Biochemist: The target is a ferredoxin from Eubacteriales, possibly just one domain of it: MKTLAELAEIREKNKNKIALRHGLNNIRIVVGMGTCGIAAGARDVLGTFVDEINGTDLIETVTVTQSGCMGDCENEPVVQIIMPEKETVTYVHMNADKAKEVVSQHIKGGCPVAEYMKK

The starting binder is a nanobody of 122 residues: QVQLQESGGGLVQAGGSLRLSCAASGNIFFILLMGWYRQAPGKERELVAGITSRGRTNYADSVKGRFTISRDNAKNTVYLQMNSLKPEDTAVYYCAVSLRVRGYGGLEYEYWGQGTQVTVSS

Folding the sequences together gives this model.
């Protein structure tokens, strides 16, 4: 019969494997691709995130995705950063240069860029 | 539900050229990654070339300088210009695309074409 300590160790190892399998240690960048967003440059924002992550170690932990209209046309391009166990950060009026700064300061540095956040 | 239609394969003599095309259709917001893979008989499928939506490219060492990947974002179409073809380039060539980026690029492509045969004779 396993001790309580041994059972806790097994449980913790399995918890980590399940989290990794389900992508819970994964950072997600989501760019809104509604009609208003595309007209405001959302494709360029999306492509910039891809280029900033591709060819770096971030490719192993960051997923870049797109969504339909986020229902916030006046604020587009809209970007959401979703990190495990943290509140979703929403950035507004994004462009390529701001996307580079978000990768550097927020994705790599762990510090949201307060200036670009939705109020 | 992205459908891929490849074209441009065929038989060509060594030293010749072919241009492959692949058009994507379906429920598409924006294609982030496009690429070409090939599989020769008895070999593993391998990346030939990839291209991002902003035009950043990568090539297998065996084709660098001879093959050129390009894309037309308005048509959701990717091209592979193959010059100075060699018998070792003989393979089925597959188009692949992805609407997202995750992990090691080429092996994470979401949608694949049926393949087009390229045969290079001596």
């Amino acid at each position: 019969m396993k001790t309580l300590a041994e059972l806790a160790e097994i449980r913790e190892k399995n918890k980590n494997k399940i989290a990794l399998r389900h992508g819970l240690n994964n950072i997600r960048i989501v760019v809104g691709m509604g009609t208003c967003g595309i007209a405001a440059g959302a494709r360029d924002v999306l492509g910039t995130f891809v280029d900033e992550i591709n060819g770096t170690d971030l490719i192993e932990t960051v997923t870049v995705t797109q969504s339909g209209c986020m229902g916030d046309c006046e604020n587009e391009p809209v970007v959401q950063i979703i990190m495990p166990e943290k509140e979703t950060v929403t950035y507004v009026h994004m462009n390529a240069d701001k996307a580079k700064e978000v990768v550097s300061q927020h994705i790599k540095g762990g510090c949201p860029v307060a200036e670009y956040m939705k109020k | 539900q992205v459908q891929l239609q490849e074209s441009g394969g065929g038989l060509v003599q060594a030293g010749g050229s072919l241009r492959l095309s692949c058009a994507a259709s379906g429920n598409i917001f924006f294609i982030l990654l496009m690429g070409w893979y090939r599989q020769a008989p008895g070999k593993e499928r391998e990346l030939v070339a990839g291209i991002t939506s902003r035009g950043r490219t990568n090539y297998a060492d065996s084709v660098k300088g001879r093959f050129t990947i390009s894309r037309d974002n308005a048509k959701n179409t990717v091209y592979l210009q193959m010059n100075s073809l060699k018998p070792e380039d003989t393979a089925v060539y597959y188009c692949a695309v992805s609407l997202r980026v995750r992990g090691y690029g080429g092996l994470e492509y979401e949608y694949w074409g049926q393949g087009t045969q390229v045969t290079v004779s001596s």

Numbering runs sequentially along each chain, with no antibody scheme. How does the binder sit?

Structural biologist: All three CDRs meet the target. In CDR1, Phe29 rests against target residues Gln66 to Gly68, Phe30 against Met33 and Arg43, and Leu32 against Leu46 and Val50. Thr52, Arg54 and Arg56 of CDR2 gather around Asp51 on a target helix, while CDR3 residues Leu99 to Val101 follow the target strand from Val64 to Gln66. These structures and every effect on binding are computed estimates, untested by experiment.

Biochemist: The first trial is F30G. Besides its ring contacts, binder Phe30 has a backbone hydrogen bond to target Gln66. Is the change beneficial, detrimental or neutral?

Structural biologist: Strongly detrimental, by prediction. No reliable bound arrangement emerges. Glycine still offers a backbone, so the likely cause is losing the ring against target Met33 and Arg43, perhaps along with a floppier loop.

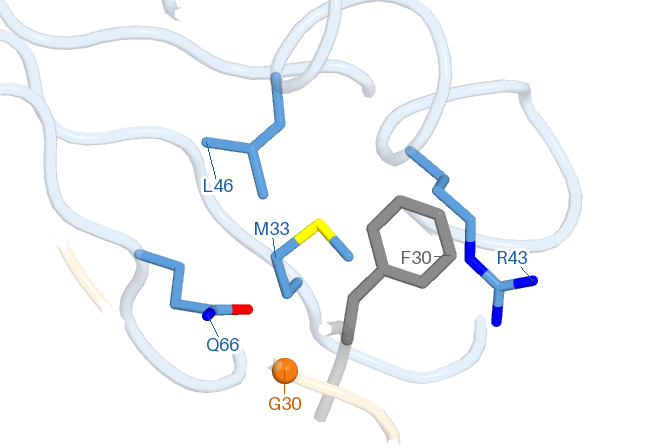
F30G, with the old side chain gray, the new residue orange, and target Met33, Arg43, Leu46 and Gln66 blue. These views use one predicted model apiece and draw its polar contacts as dashes; the description keeps to bonds found in a majority of the models.

Biochemist: L32Y replaces the binder leucine lying against target Leu46 and Val50. Keep, cut or indifferent?

Structural biologist: Cut; predicted binding is far worse, and the binder cannot be placed with confidence. Tyrosine may be too bulky for that hydrophobic patch of helix.

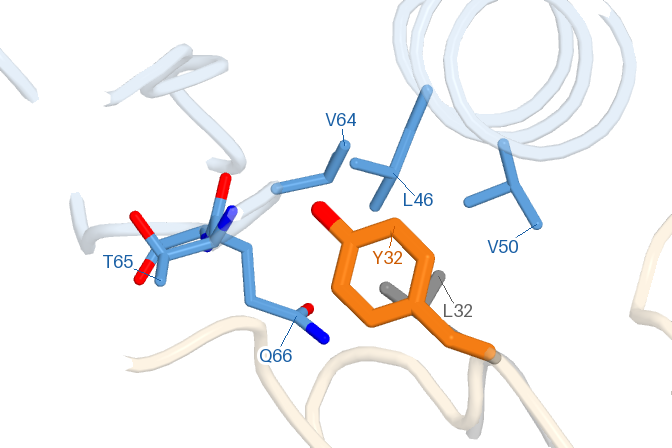
L32Y laid onto the earlier pose, beside target Leu46, Val50 and Val64.

Biochemist: Binder Arg56 leans on target Asp51 and hydrogen-bonds to its backbone. What happens to binding with R56S?

Structural biologist: It is predicted to stay about level. Serine only grazes Asp51, which suggests the arginine's contacts add little. The starting design remains the running best.

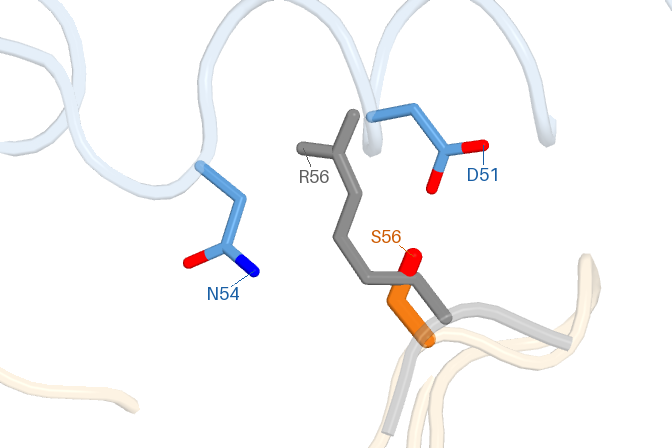
R56S with target Asp51 and Asn54.

Biochemist: Binder Val101 touches target Val50 and Val64, pairing with the latter backbone to backbone. Does V101R improve complementarity?

Structural biologist: No, modelled binding worsens greatly, with no dependable pose. A long, charged side chain probably fits poorly between two target valines.

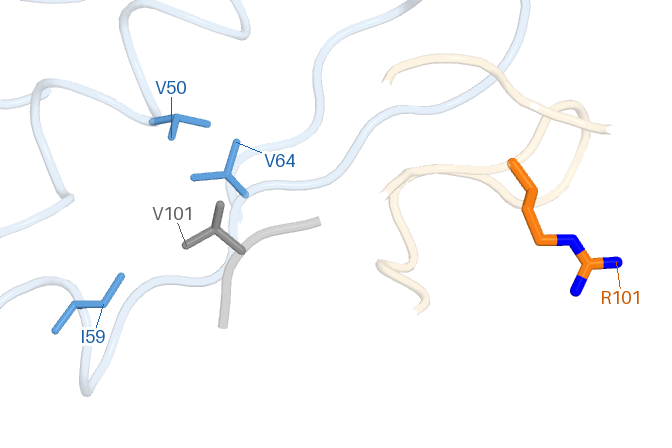
V101R laid onto the earlier pose, near target Val50, Ile59 and Val64.

Biochemist: Binder Leu99 makes a backbone hydrogen bond to target Gln66. How would you label L99F?

Structural biologist: Beneficial in the prediction, and it becomes the running best. Phe99 keeps that bond, while binder Phe29 loses its contact with Gln66. The contacts don't explain the gain.

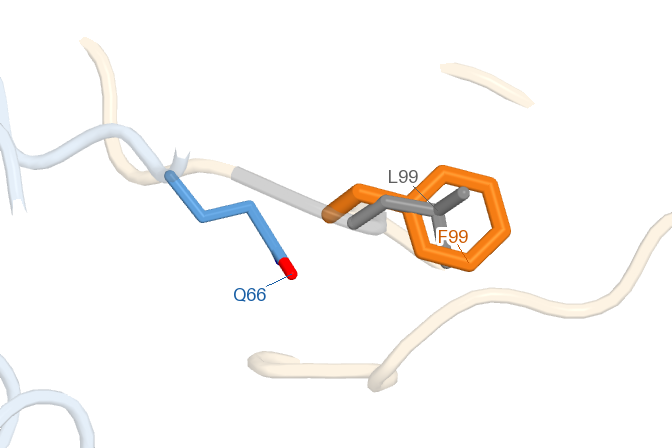
L99F beside target Gln66, with the old binder laid onto the new pose.

Biochemist: V101S puts serine in place of the binder valine between target Val50 and Val64. What's your call?

Structural biologist: Cut; expected binding falls sharply. Serine retains the backbone pairing and touches Val50, but no longer packs against Val64. Taken with the arginine result, this suggests the site needs a compact nonpolar side chain as well as the hydrogen bond.

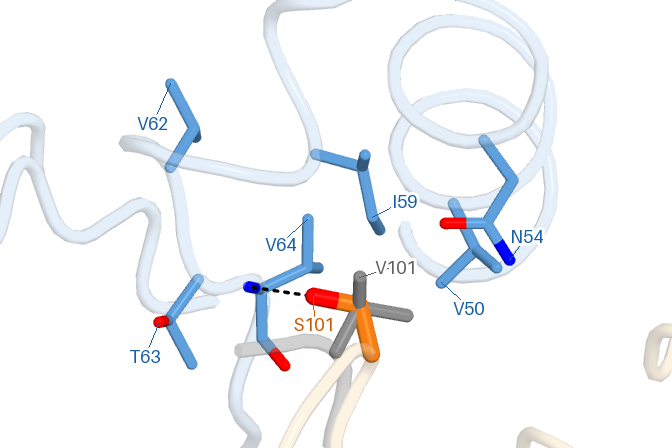
V101S among target Val50, Asn54, Ile59 and Val64.

Biochemist: What happens with L32Q, where the binder's leucine meets target Leu46 and Val50?

Structural biologist: Binding is predicted to deteriorate badly, and no convincing pose appears. Glutamine is near leucine in size, so its polar amide is the likely mismatch with those hydrocarbon side chains.

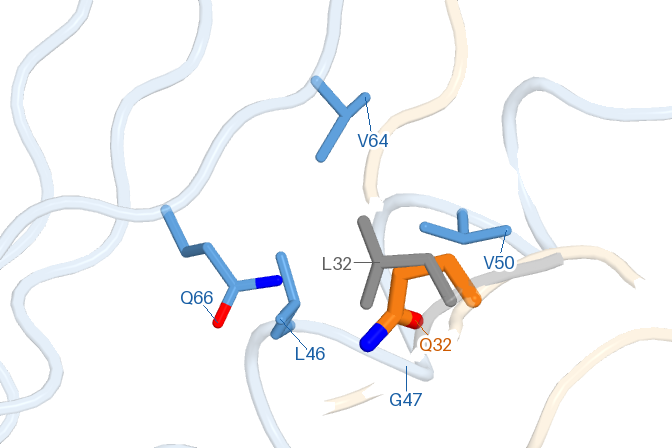
L32Q with target Leu46, Gly47, Val50 and Val64.

Biochemist: L32G removes that same side chain from target Leu46 and Val50 altogether. Is the fit any better?

Structural biologist: No, computed binding is far worse, and the binder's placement is uncertain. Glycine cannot crowd anything, but it presumably leaves the hydrophobic patch uncovered.

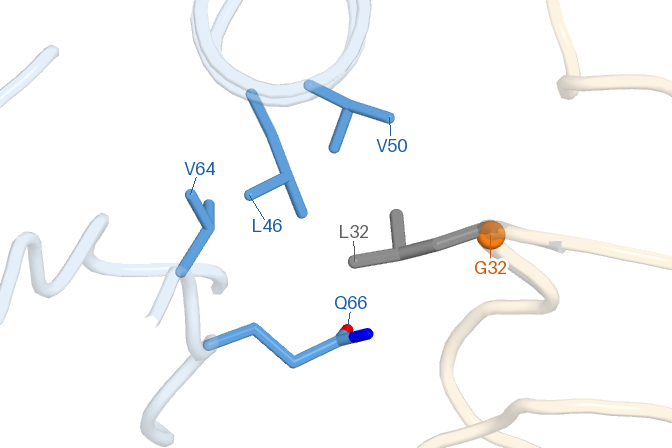
L32G laid onto the earlier pose, near target Leu46, Val50 and Val64.

Biochemist: And L32K, with lysine replacing the leucine against target Leu46 and Val50: beneficial, detrimental or neutral?

Structural biologist: Severely detrimental in the prediction, again without a trustworthy pose. Lysine has a hydrocarbon stem, but burying its charge probably costs more than the stem can repay. The binder keeps Leu32.

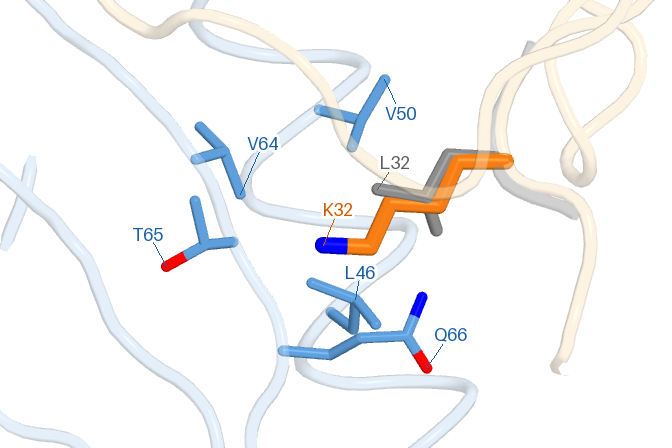
L32K laid onto the earlier pose, near target Leu46, Val50 and Gln66.

Biochemist: Binder Arg102 only brushes target Ile59, Val62 and Thr63. Keep, cut or indifferent for R102T?

Structural biologist: Indifferent; predicted binding is flat. Threonine skims the same residues, so neither side chain seems to contribute much in this pose. Arginine stays.

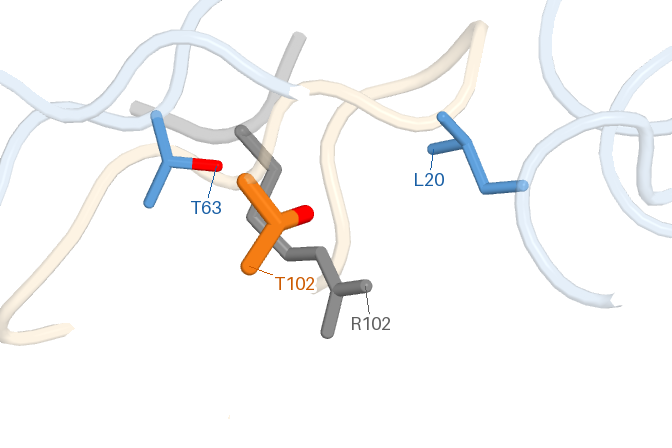
R102T with target Leu20 and Thr63.

Biochemist: Binder Leu107 rests on target Ile59. What does L107F do to binding?

Structural biologist: It is expected to hold roughly steady. Phenylalanine lies against target Asn54 instead, plausibly trading one modest contact for another, and the change is not carried forward.

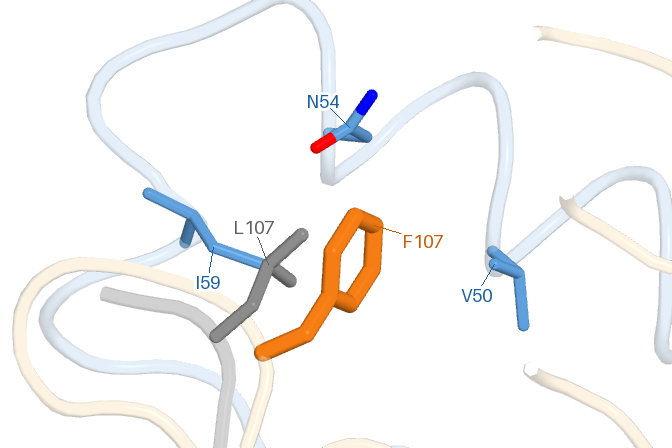
L107F near target Val50, Asn54 and Ile59.

Biochemist: Binder Arg54 forms salt bridges with target Asp44 and Asp51, hydrogen-bonds to Thr48 and the Asp44 backbone, and lies against Gly47, Thr48 and Asp51. Does R54L improve complementarity?

Structural biologist: Yes, predicted binding improves, and R54L joins L99F in the running best. Leucine gives up all those polar bonds and simply covers target Gly47 and Asp51. Exposed salt bridges often yield little because water competes for the charges, and the bare helix surface at a glycine may suit a nonpolar partner better.

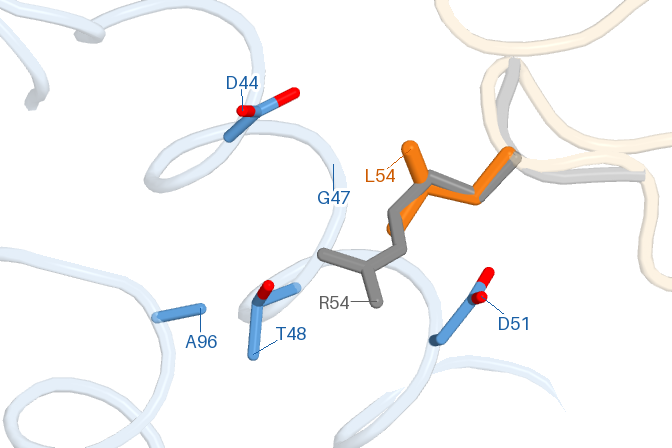
R54L with target Asp44, Gly47, Thr48 and Asp51.

Biochemist: Next door, binder Ser53 hardly reaches target Gly47. Which label does S53L get?

Structural biologist: Beneficial, as modelled, so it enters the running best. Leu53 nestles against target Arg43, Leu46 and Gly47 and makes a backbone hydrogen bond to Arg43. The pose shifts: binder Phe29 gains contact with target Ser67 and Gly68, binder Leu33 meets target Asn54, and binder Leu54 leaves target Asp51. Fuller coverage of the helix probably helps, though the rearrangement may contribute too.

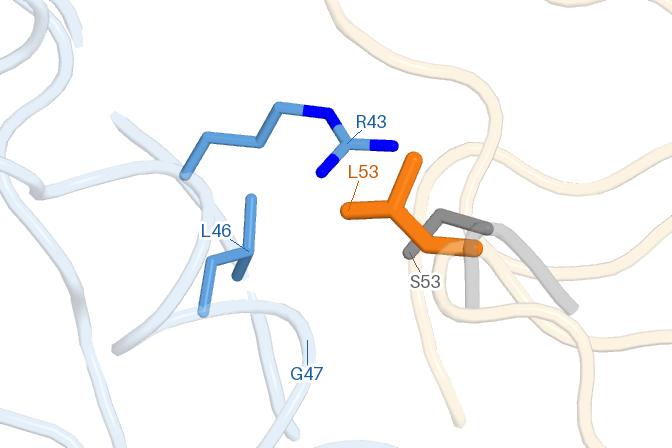
S53L with target Arg43, Leu46 and Gly47.

Biochemist: Binder Leu107 now has no consistent contact with the target. Your call on L107G?

Structural biologist: Indifferent; computed binding hardly moves. Glycine makes no lasting contact either, and binder Val101 loses touch with target Asn54. The leucine seems dispensable, but the running best stands.

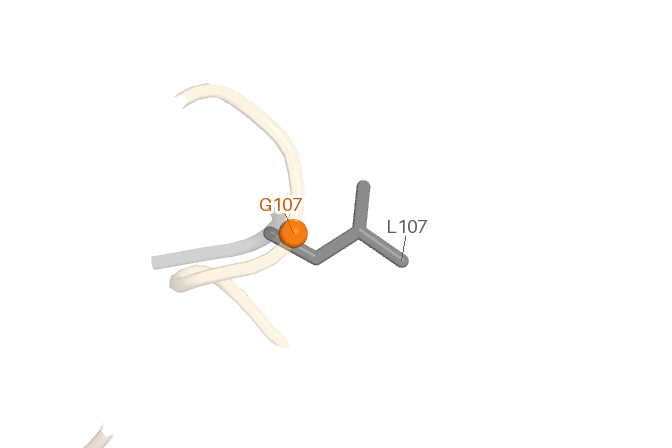
L107G, with no target residue close enough to be drawn.

Biochemist: Binder Glu110 also lacks a stable partner on the target. What happens with E110D?

Structural biologist: Binding should stay about level, the prediction says. Aspartate keeps the charge and likewise finds no partner, which probably explains the indifference. Binder Val101 again loses its contact with target Asn54, and the change is not retained.

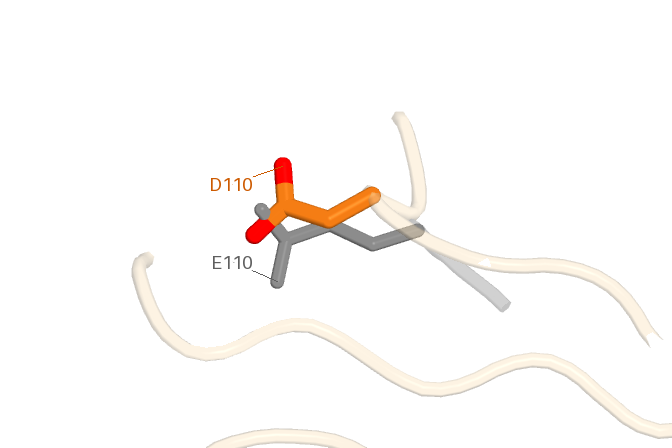
E110D, with no target residue near enough to show.

Biochemist: Binder Phe30 now sits against target Met33, Ile38 and Arg43, with its backbone bond to Gln66. Does F30Y improve the fit?

Structural biologist: No, predicted binding is essentially unchanged. Tyrosine keeps Met33, Arg43 and the bond, exchanging Ile38 for target Leu46, while binder Arg56 loses a hydrogen bond to the target Asn54 backbone. Set beside the glycine result, this suggests either aromatic ring can fill the site. Phenylalanine stays.

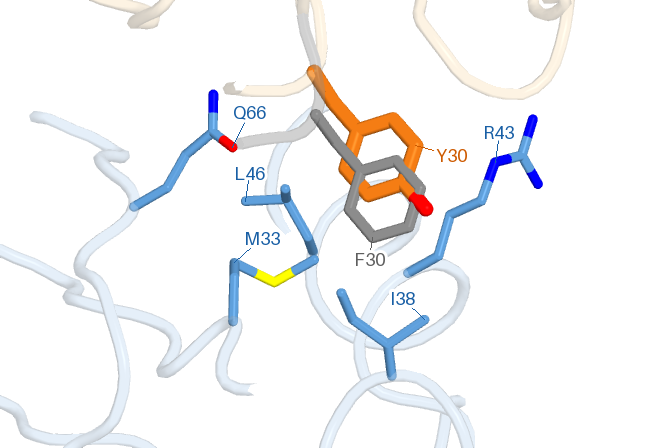
F30Y among target Met33, Ile38, Arg43, Leu46 and Gln66.

Biochemist: L32Y comes up on the present running best, where the binder's leucine still meets target Leu46 and Val50. Beneficial, detrimental or neutral?

Structural biologist: Highly detrimental by prediction, although this time there is a pose. Tyrosine touches target Leu46, Val50, Val64 and Gln66 and hydrogen-bonds to the Val64 backbone. But binder Phe29, Leu33 and Thr52 lose their contacts with target Gly68, Asn54 and Val50, respectively. The larger ring seems to make its own contacts at its neighbours' expense.

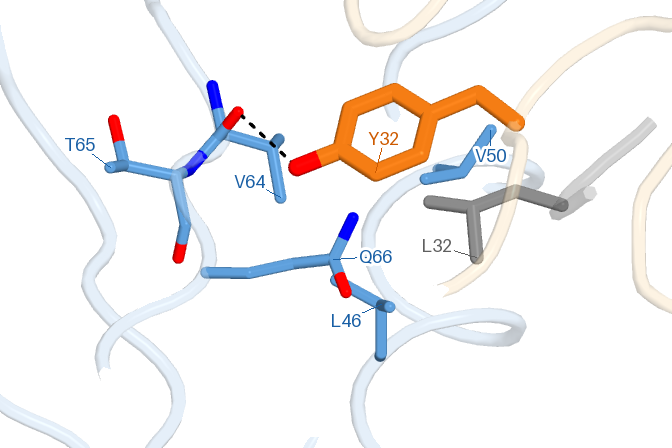
L32Y with target Leu46, Val50, Val64 and Gln66.

Biochemist: Binder Tyr104 lies against target Arg21 and His22. Keep, cut or indifferent for Y104W?

Structural biologist: Indifferent; expected binding is about the same. The pose shifts, tryptophan settles against target Lys17 instead, and binder Leu33 parts from target Asn54. It looks like an even exchange, and tyrosine stays.

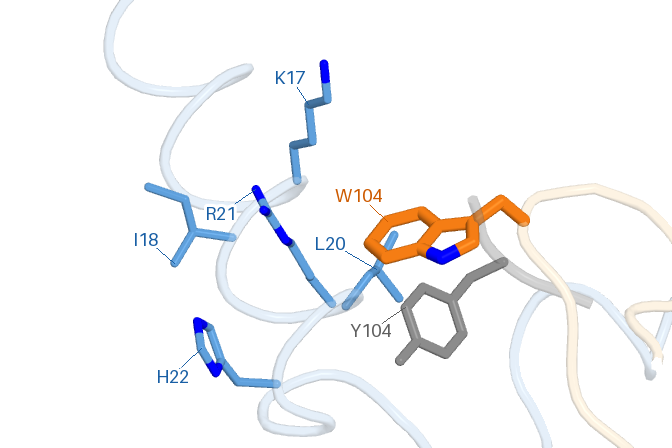
Y104W near target Lys17, Arg21 and His22.

Biochemist: Which design is best overall?

Structural biologist: The one carrying S53L, R54L and L99F: QVQLQESGGGLVQAGGSLRLSCAASGNIFFILLMGWYRQAPGKERELVAGITLLGRTNYADSVKGRFTISRDNAKNTVYLQMNSLKPEDTAVYYCAVSFRVRGYGGLEYEYWGQGTQVTVSS

Its predicted binding is far better than the starting design's, and its interface is modelled with confidence.

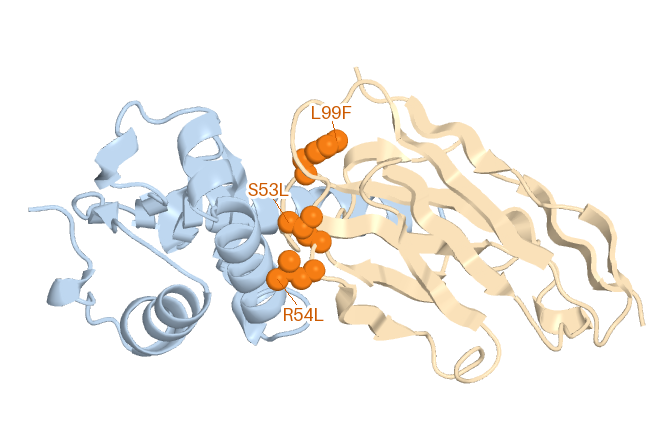
The whole final complex, with the target pale blue, the binder pale orange, and the S53L, R54L and L99F side chains as orange spheres.

Biochemist: So what does this target want from a binder?

Structural biologist: The predictions favor well-fitted nonpolar side chains along the target helix from Arg43 to Val50, together with backbone hydrogen bonds to the target strand at Val64 and Gln66. On the binder, that means an aromatic ring at 30, leucine at 32 and a compact hydrophobic residue such as valine at 101. They also favor leucines at 53 and 54, covering the helix around target Gly47, and phenylalanine at 99, for reasons the contacts leave open.

They argue against removing the ring at binder position 30, putting a bulky, polar, charged or tiny residue at 32, or using serine or arginine at 101. The changes tried at 56, 102, 104, 107 and 110 make little predicted difference. Extra contacts alone are a poor guide: leucine is favored over a salt-bridging arginine at 54, and over a tyrosine that touches more of the target at 32.